# Mutating a minibinder against an Lrp/AsnC family regulator

The target is an Lrp/AsnC family transcriptional regulator from Pseudomonadota.

Target sequence: MREKWDRADRRLAKLLSREGREGVSDLAARLGLSPPTVRSRLKTLVEANLLKIVGVLNVAERPELIAAIIGIHANGHGRLDEVAQRMAELPFVTSVSIVTGRYDLIAEVLFEGDMQDLYRVTSTLLPGLAEPGVIQGSETFVVMKSHNKWVSLPKGVWDEDAGGAQTASGSSESRSQRKPAGGSRSADTIKGAKR

Starting binder, the first reference: GPTFDESLDRLAAFFADNAEVQDLIDRLQASGFQAGGNYYFAVDGLDVYRSWRHTPDDTSNSPEARDIFLDLGSAVHREYRAIDRERRRARR

Folding the sequences together gives this model.
Amino acid sequence: MREKWDRADRRLAKLLSREGREGVSDLAARLGLSPPTVRSRLKTLVEANLLKIVGVLNVAERPELIAAIIGIHANGHGRLDEVAQRMAELPFVTSVSIVTGRYDLIAEVLFEGDMQDLYRVTSTLLPGLAEPGVIQGSETFVVMKSHNKWVSLPKGVWDEDAGGAQTASGSSESRSQRKPAGGSRSADTIKGAKR
Amino acid sequence: GPTFDESLDRLAAFFADNAEVQDLIDRLQASGFQAGGNYYFAVDGLDVYRSWRHTPDDTSNSPEARDIFLDLGSAVHREYRAIDRERRRARR
């Protein structure tokens, strides 16, 4: 596996970061390379897990999607990277970073839902990935507004195989039917102070 | 930064015409919800900041009070995002 990017690899990646659908012939012309050379370089970068070509969504234009940043305290000093890797494989998680500072991990999540669903992520999903005591606590920062935040969708968001996991948990249906008036207590006629 | 109560006051002012948010704030206050840390909203145009702390072993709040808090968060997030989208589209 090539450990360093030469100048051509970097130029190829830069062009694709601006337009991922640009064709091999056009890339070759811009780079001064043959189309077979561009194909070969692109194949190498993708197979080495150094480049991925994907569509990304502008989160600001999708109000049904909740984005959050979660600072995590974890007790796993000798195995913190293993915890981070498992966390990155959970549904809704777009990235996990081991960081310096007051937290051990920073997780970013994206999902369709509401704050009840976010609470389940932090109270159940994250602690459940490891033995008790490994996840010691978290602080959640709900993203209210983003500039230039384009994301690849994580597992669990708009998956075609929605019949089991999402429906069985009931989270999507419950969220869409939930009365904002805090009416989980038999007070559907509530307080009727629906504004 | 502001206290939790000050943040609720600023939130109520920003969404003064939103009956759902007003009702949730009133019910949250009546529930005796304990914030358990520093929370704040800062409202200046659309610059609303919200930080929620979750401590799995925190027993200061009943499930009912917690659910009102989460419902308020959902309503504020939804309405703020709708306002932000309209302002961005109006500039274009």

All structures and binding changes here are computational predictions, not measurements.

## Candidate 1: S74→V

Binder S74, in helix 3, rests against target M115 and hydrogen-bonds to its backbone. What happens with valine here?

Prediction: Affinity is far lower, and the reference stays. The complex cannot be modelled reliably, so the new contacts are unknown. Valine has no hydroxyl, which suggests that the backbone hydrogen bond matters.

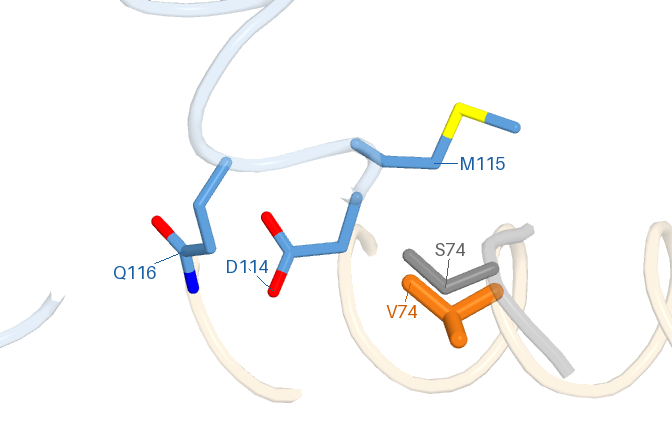
S74→V near target D114, M115 and Q116, with the old side chain gray, the new one orange and target residues blue. Throughout, dashed lines are the polar contacts of just the one model drawn; the description keeps to bonds found in a majority of the models.

## Candidate 2: N18→L

Binder N18 lies in a loop and has no consistent contact with the target. How does leucine compare?

Prediction: Affinity is essentially unchanged, and the mutation is dropped. The binder shifts and picks up contacts elsewhere, but L18 also stays clear of the target, which probably explains the indifference.

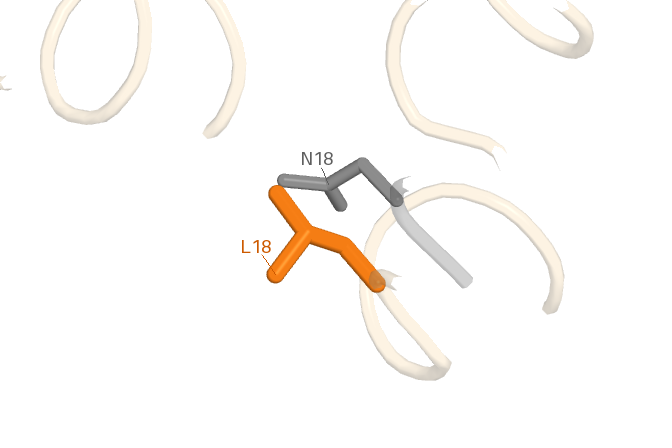
N18→L, with no target residue near enough to draw.

## Candidate 3: D67→V/R89→Q

In binder helix 3, D67 grazes target Q116 and R89 forms a salt bridge with target E61. What does neutralizing both do?

Prediction: The reference stays, as affinity hardly moves. In a shifted pose, V67 makes a backbone hydrogen bond to target Q116, Q89 loses touch with the target, and binder R88 bonds to the backbone of target A60. The salt bridge may be dispensable, or these gains may offset it.

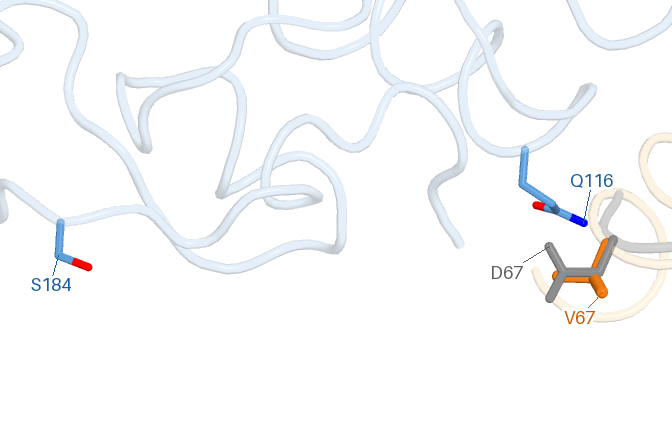
D67→V beside target Q116 and S184.

## Candidate 4: R50→M

Binder R50, on strand 2, only brushes target F141, V142 and M144. How does methionine fare?

Prediction: Affinity is far higher, making this the new reference. M50 settles against target M115, V142 and M144, and its backbone pairs with that of V142. Binder D47 also gains a salt bridge to target K145. A flexible, uncharged side chain probably suits this hydrophobic patch better than arginine, letting the two strands close together.

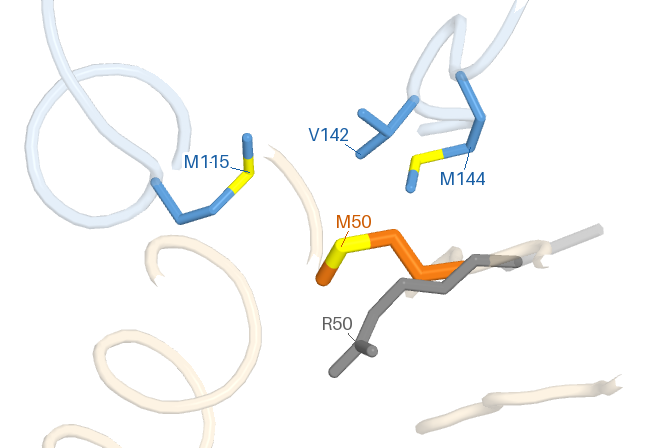
R50→M with target M115, V142 and M144.

## Candidate 5: S74→N/Y80→F

In binder helix 3, S74 touches target M115 and bonds to its backbone, while Y80 lies against target M144. What follows from changing both?

Prediction: This pair gives higher affinity and becomes the reference. N74 keeps serine's contacts, touches target D114 and adds a hydrogen bond to target Q116. F80 still meets M144, though binder M50 no longer does, and binder W52 gains a hydrogen bond to target T122. Asparagine's amide plausibly extends the polar network in a way valine could not, but neither mutation is tested alone.

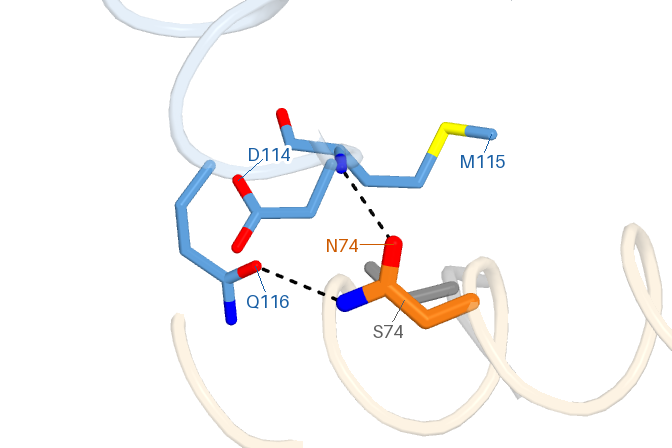
S74→N with target D114, M115 and Q116.

## Candidate 6: L70→I/D84→E

On binder helix 3, L70 nestles against target M115, Q116 and Y119, and D84 touches target K145. How do two conservative substitutions compare?

Prediction: Affinity is much lower, and both are discarded. I70 has the same neighbours and E84 forms a salt bridge with K145, but the pose shifts and binder D71 and N74 lose their hydrogen bonds to Q116. Isoleucine branches closer to the backbone and may seat the helix differently, although E84 could also contribute.

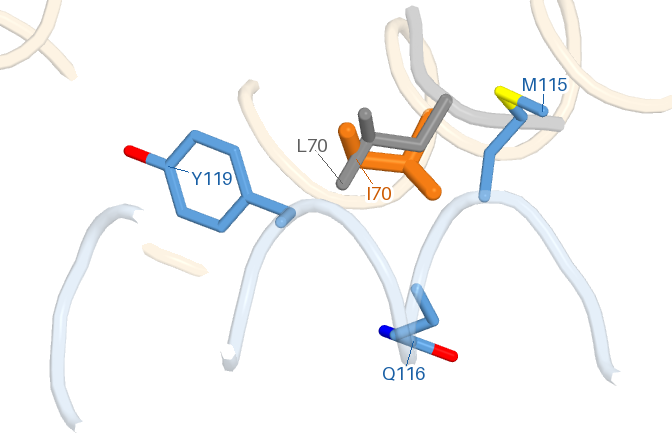
L70→I against target M115, Q116 and Y119.

## Candidate 7: H54→W/H77→L

Binder H54, on strand 2, touches target S123 and pairs its backbone with target S138. Binder H77, in helix 3, contacts target M115 and M144. What do more hydrophobic residues do here?

Prediction: Affinity is about the same, so the reference holds. W54 additionally reaches target P127 and G137, and L77 keeps both methionine contacts. Among other changes, binder D47 loses its salt bridge and binder W52 leaves M115, so gains and losses may cancel.

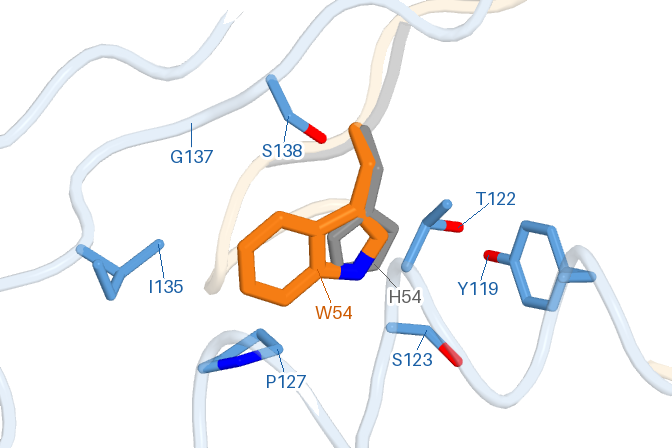
H54→W among target residues including S123, P127, G137 and S138.

## Candidate 8: G73→M

Binder G73, in helix 3, makes only glancing contact with target M115. What is the effect of adding a side chain?

Prediction: The result is lower affinity, and glycine stays. M73 contacts M115, but binder M50 trades M115 for target M144, binder F80 loses M144, and the salt bridge from binder D47 disappears. The added bulk seems to rearrange an already occupied patch.

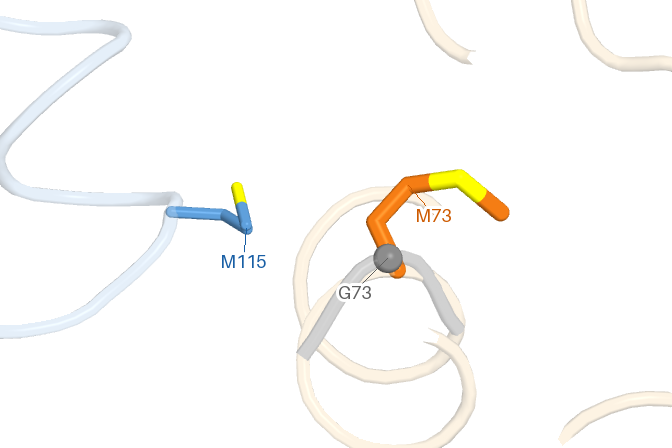
G73→M next to target M115.

## Candidate 9: L70→D/R89→A

In binder helix 3, L70 contacts target M115, Q116 and Y119, while R89 now just skims target E61. How do aspartate and alanine fare?

Prediction: Affinity comes out far lower, and neither is kept. D70 loses Y119, A89 has no lasting contact, and binder W52 loses target M115, Y119 and T122. Since R89 was also replaced in candidate 3 with little effect, the likelier cause is a short, charged side chain on a largely nonpolar surface.

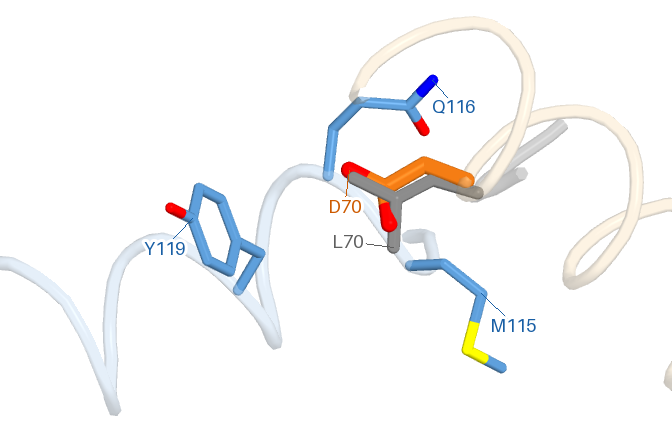
L70→D with target M115, Q116 and Y119.

## Candidate 10: D44→E/L46→D/Y49→A/H77→Y

Binder D44 in strand 1 and L46 in a loop have no stable target contacts. Binder Y49 in strand 2 grazes target M144, and H77 in helix 3 touches target M115 and M144. What do the four mutations do together?

Prediction: Affinity is higher, and all four enter the reference. E44, D46 and A49 remain as peripheral as their predecessors. Y77 keeps both methionines, adds target I66 and V142, and hydrogen-bonds to the backbone of target P63 and L65. Binder R81 exchanges its backbone bonds with target R62 and L65 for one with A60. Tyrosine is the likeliest contributor, with a ring for the hydrophobic patch and a hydroxyl for the loop, but it is not isolated.

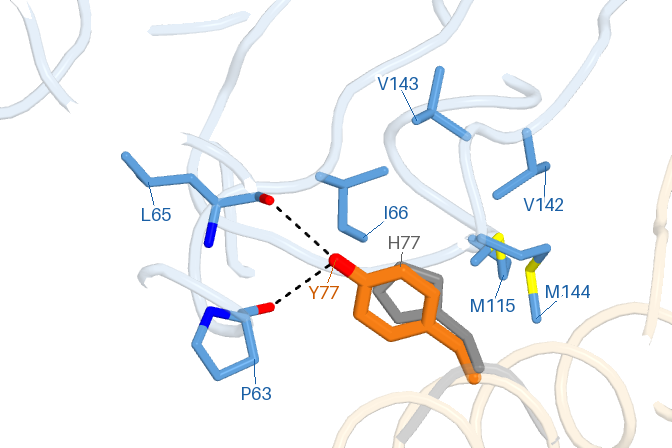
H77→Y with target P63, L65, I66, M115, V142 and M144.

## Candidate 11: Y77→N/R88→W

Binder Y77 links the target's P63–L65 loop to the patch around M115. Further along helix 3, binder R88 bonds to the backbone of target A60 and forms a salt bridge with target E61. What happens when both are replaced?

Prediction: The reference stands, because affinity is lower. N77 retains only M115 and M144, and W88 hardly reaches E61. Asparagine is probably too short to span the site, and tryptophan lacks the charge for a salt bridge. Either loss could be responsible.

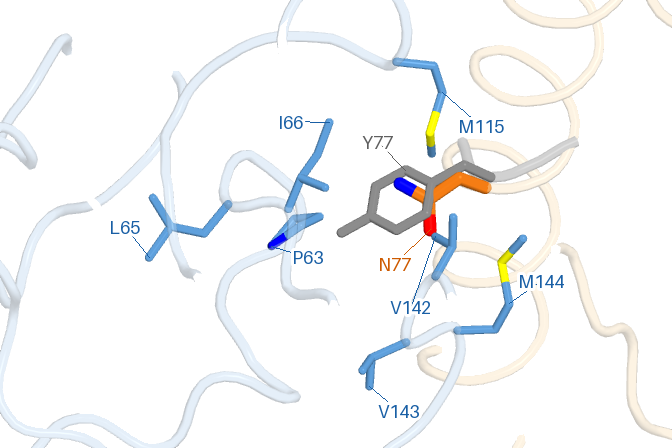
Y77→N near target P63, L65, I66, M115, V142 and M144.

## Candidate 12: L70→E/R88→V

In binder helix 3, L70 meets target M115, Q116 and Y119, and R88 holds target A60 and E61. How do glutamate and valine compare?

Prediction: Affinity is far lower, so both are rejected. E70 keeps leucine's neighbours, V88 makes no sustained contact, and binder R81 loses its backbone bond to target V59. Partly burying a carboxylate is probably costly even when contacts persist, and losing arginine may add to the cost.

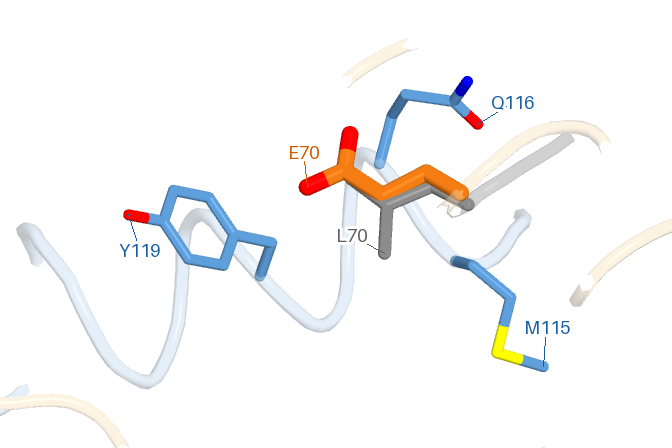
L70→E against target M115, Q116 and Y119.

## Candidate 13: R66→K/L70→Y/D84→E/R88→Y

Along binder helix 3, R66 touches target Y119, L70 the M115/Q116/Y119 surface, D84 target K145, and R88 target A60 and E61. What does this combination yield?

Prediction: Lower affinity leaves the reference in place. K66 nearly loses Y119, Y70 keeps leucine's partners, and E84 forms a salt bridge with K145. Y88 touches E61 without arginine's polar bonds, and binder W52 loses its bond to target T122. The new salt bridge apparently cannot cover the losses, though the individual effects are inseparable.

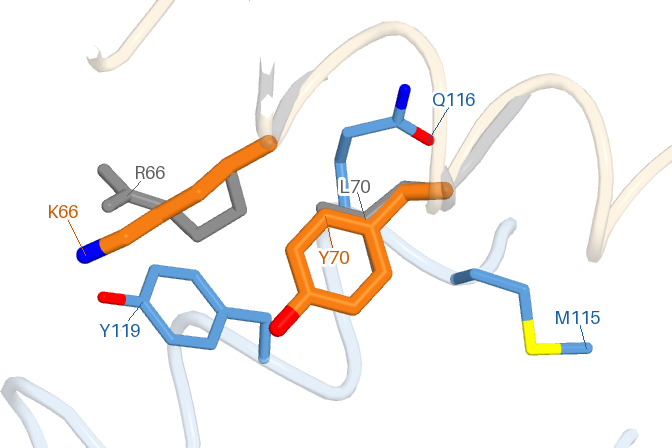
L70→Y and R66→K with target M115, Q116 and Y119.

## Candidate 14: L70→N/Y77→M

In helix 3, binder L70 lies against target M115, Q116 and Y119, while binder Y77 joins the target's P63–L65 loop to I66, M115, V142 and M144. How do asparagine and methionine perform?

Prediction: Affinity is much lower, and neither carries forward. N70 loses Y119, and M77 keeps only V142 and M144. Binder D67 also loses its hydrogen bond to Q116. The helix probably suffers from having less nonpolar contact at both positions and no hydroxyl to bond with the loop.

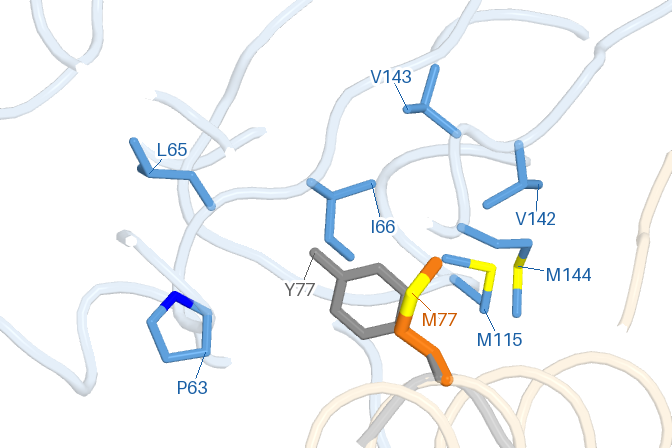
Y77→M near target P63, L65, I66, M115, V142 and M144.

## Candidate 15: W52→F

Binder W52, on strand 2, contacts target M115, L118, Y119, T140 and V142, hydrogen-bonds to T122, and pairs its backbone with T140. What does a smaller ring do?

Prediction: Affinity is effectively level, and tryptophan stays. F52 keeps L118, Y119, T140 and the backbone pairing, but gives up M115, V142 and T122. The retained contacts may be the ones that matter most.

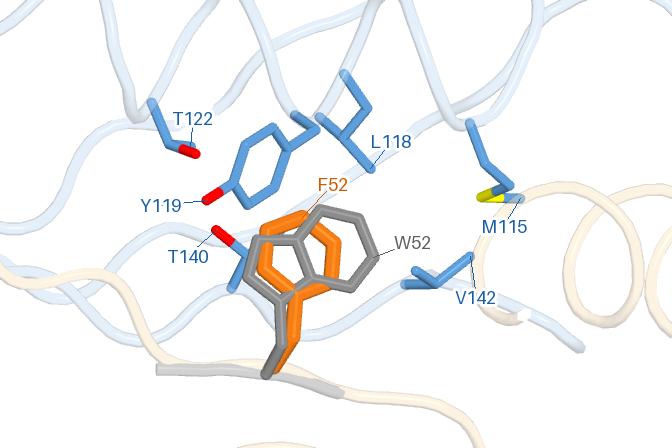
W52→F with target M115, L118, Y119, T122, T140 and V142.

## Candidate 16: D47→F/M50→Y/L70→K/D71→R

On binder strand 2, D47 forms a salt bridge with target K145, and M50 contacts target M115 and V142. In binder helix 3, L70 meets target M115, Q116 and Y119, and D71 hydrogen-bonds to Q116. What results from changing all four?

Prediction: Far lower affinity rules this set out. F47 touches K145 without a salt bridge, while Y50 keeps methionine's contacts and adds a hydrogen bond to Y119. K70 retains only Y119, R71 leaves the target, and binder D67 loses its bond to Q116. The helix's weakened hold on M115 and Q116 is a plausible cause, so Y50 cannot be judged alone.

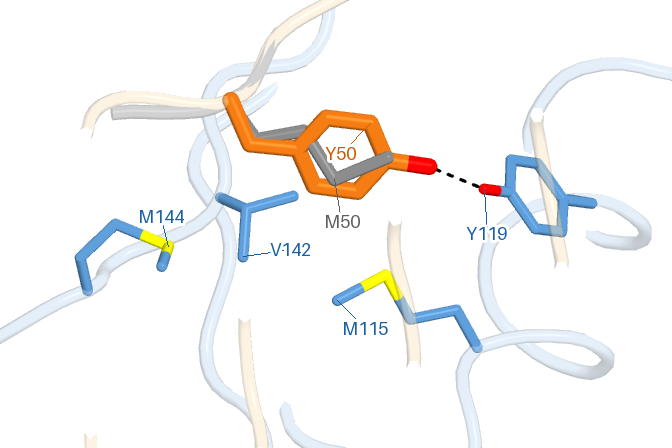
M50→Y with target M115, Y119, V142 and M144.

## The final design

The best design is candidate 10, carrying D44→E/L46→D/Y49→A/R50→M/S74→N/H77→Y/Y80→F. Its interface is modelled with confidence, and its predicted affinity is far higher than that of the starting binder.

Final sequence: GPTFDESLDRLAAFFADNAEVQDLIDRLQASGFQAGGNYYFAVEGDDVAMSWRHTPDDTSNSPEARDIFLDLGNAVYREFRAIDRERRRARR

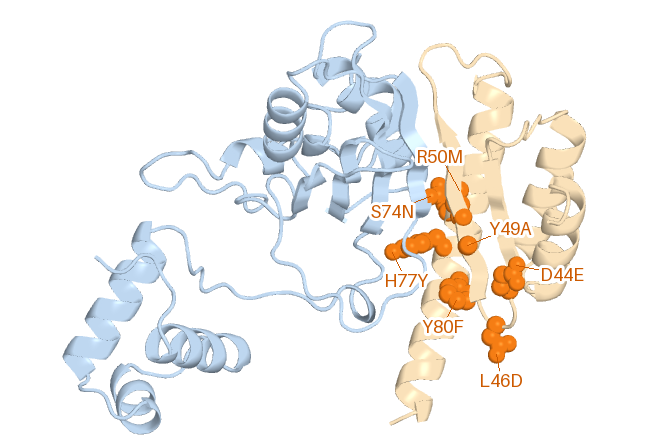
The final complex, with the target pale blue, the binder pale orange and side chains that differ from the start as orange spheres.

## What this target wants from a binder

The predictions favor a strand and a helix that share the hydrophobic surface around target M115, Y119, V142 and M144. On the strand, binder positions 50, 52 and 54 pair with the backbone of target V142, T140 and S138. Methionine at 50 gives the clearest single gain, and either tryptophan or phenylalanine serves at 52.

On the binder helix, the predictions favor leucine at 70, glycine at 73, a small hydrogen-bonding residue such as asparagine at 74, and tyrosine at 77 to join the hydrophobic patch to the target's loop backbone. With less certainty, they support keeping the binder's polar contacts from D67 and D71 to target Q116, and from R81 and R88 to target V59–E61.

They disfavor valine at 74, methionine at 73, and replacing L70: every candidate that changes it has lower predicted affinity, although each carries other mutations too. Extra contacts or a new salt bridge at the edge are not expected to make up for disturbing this core.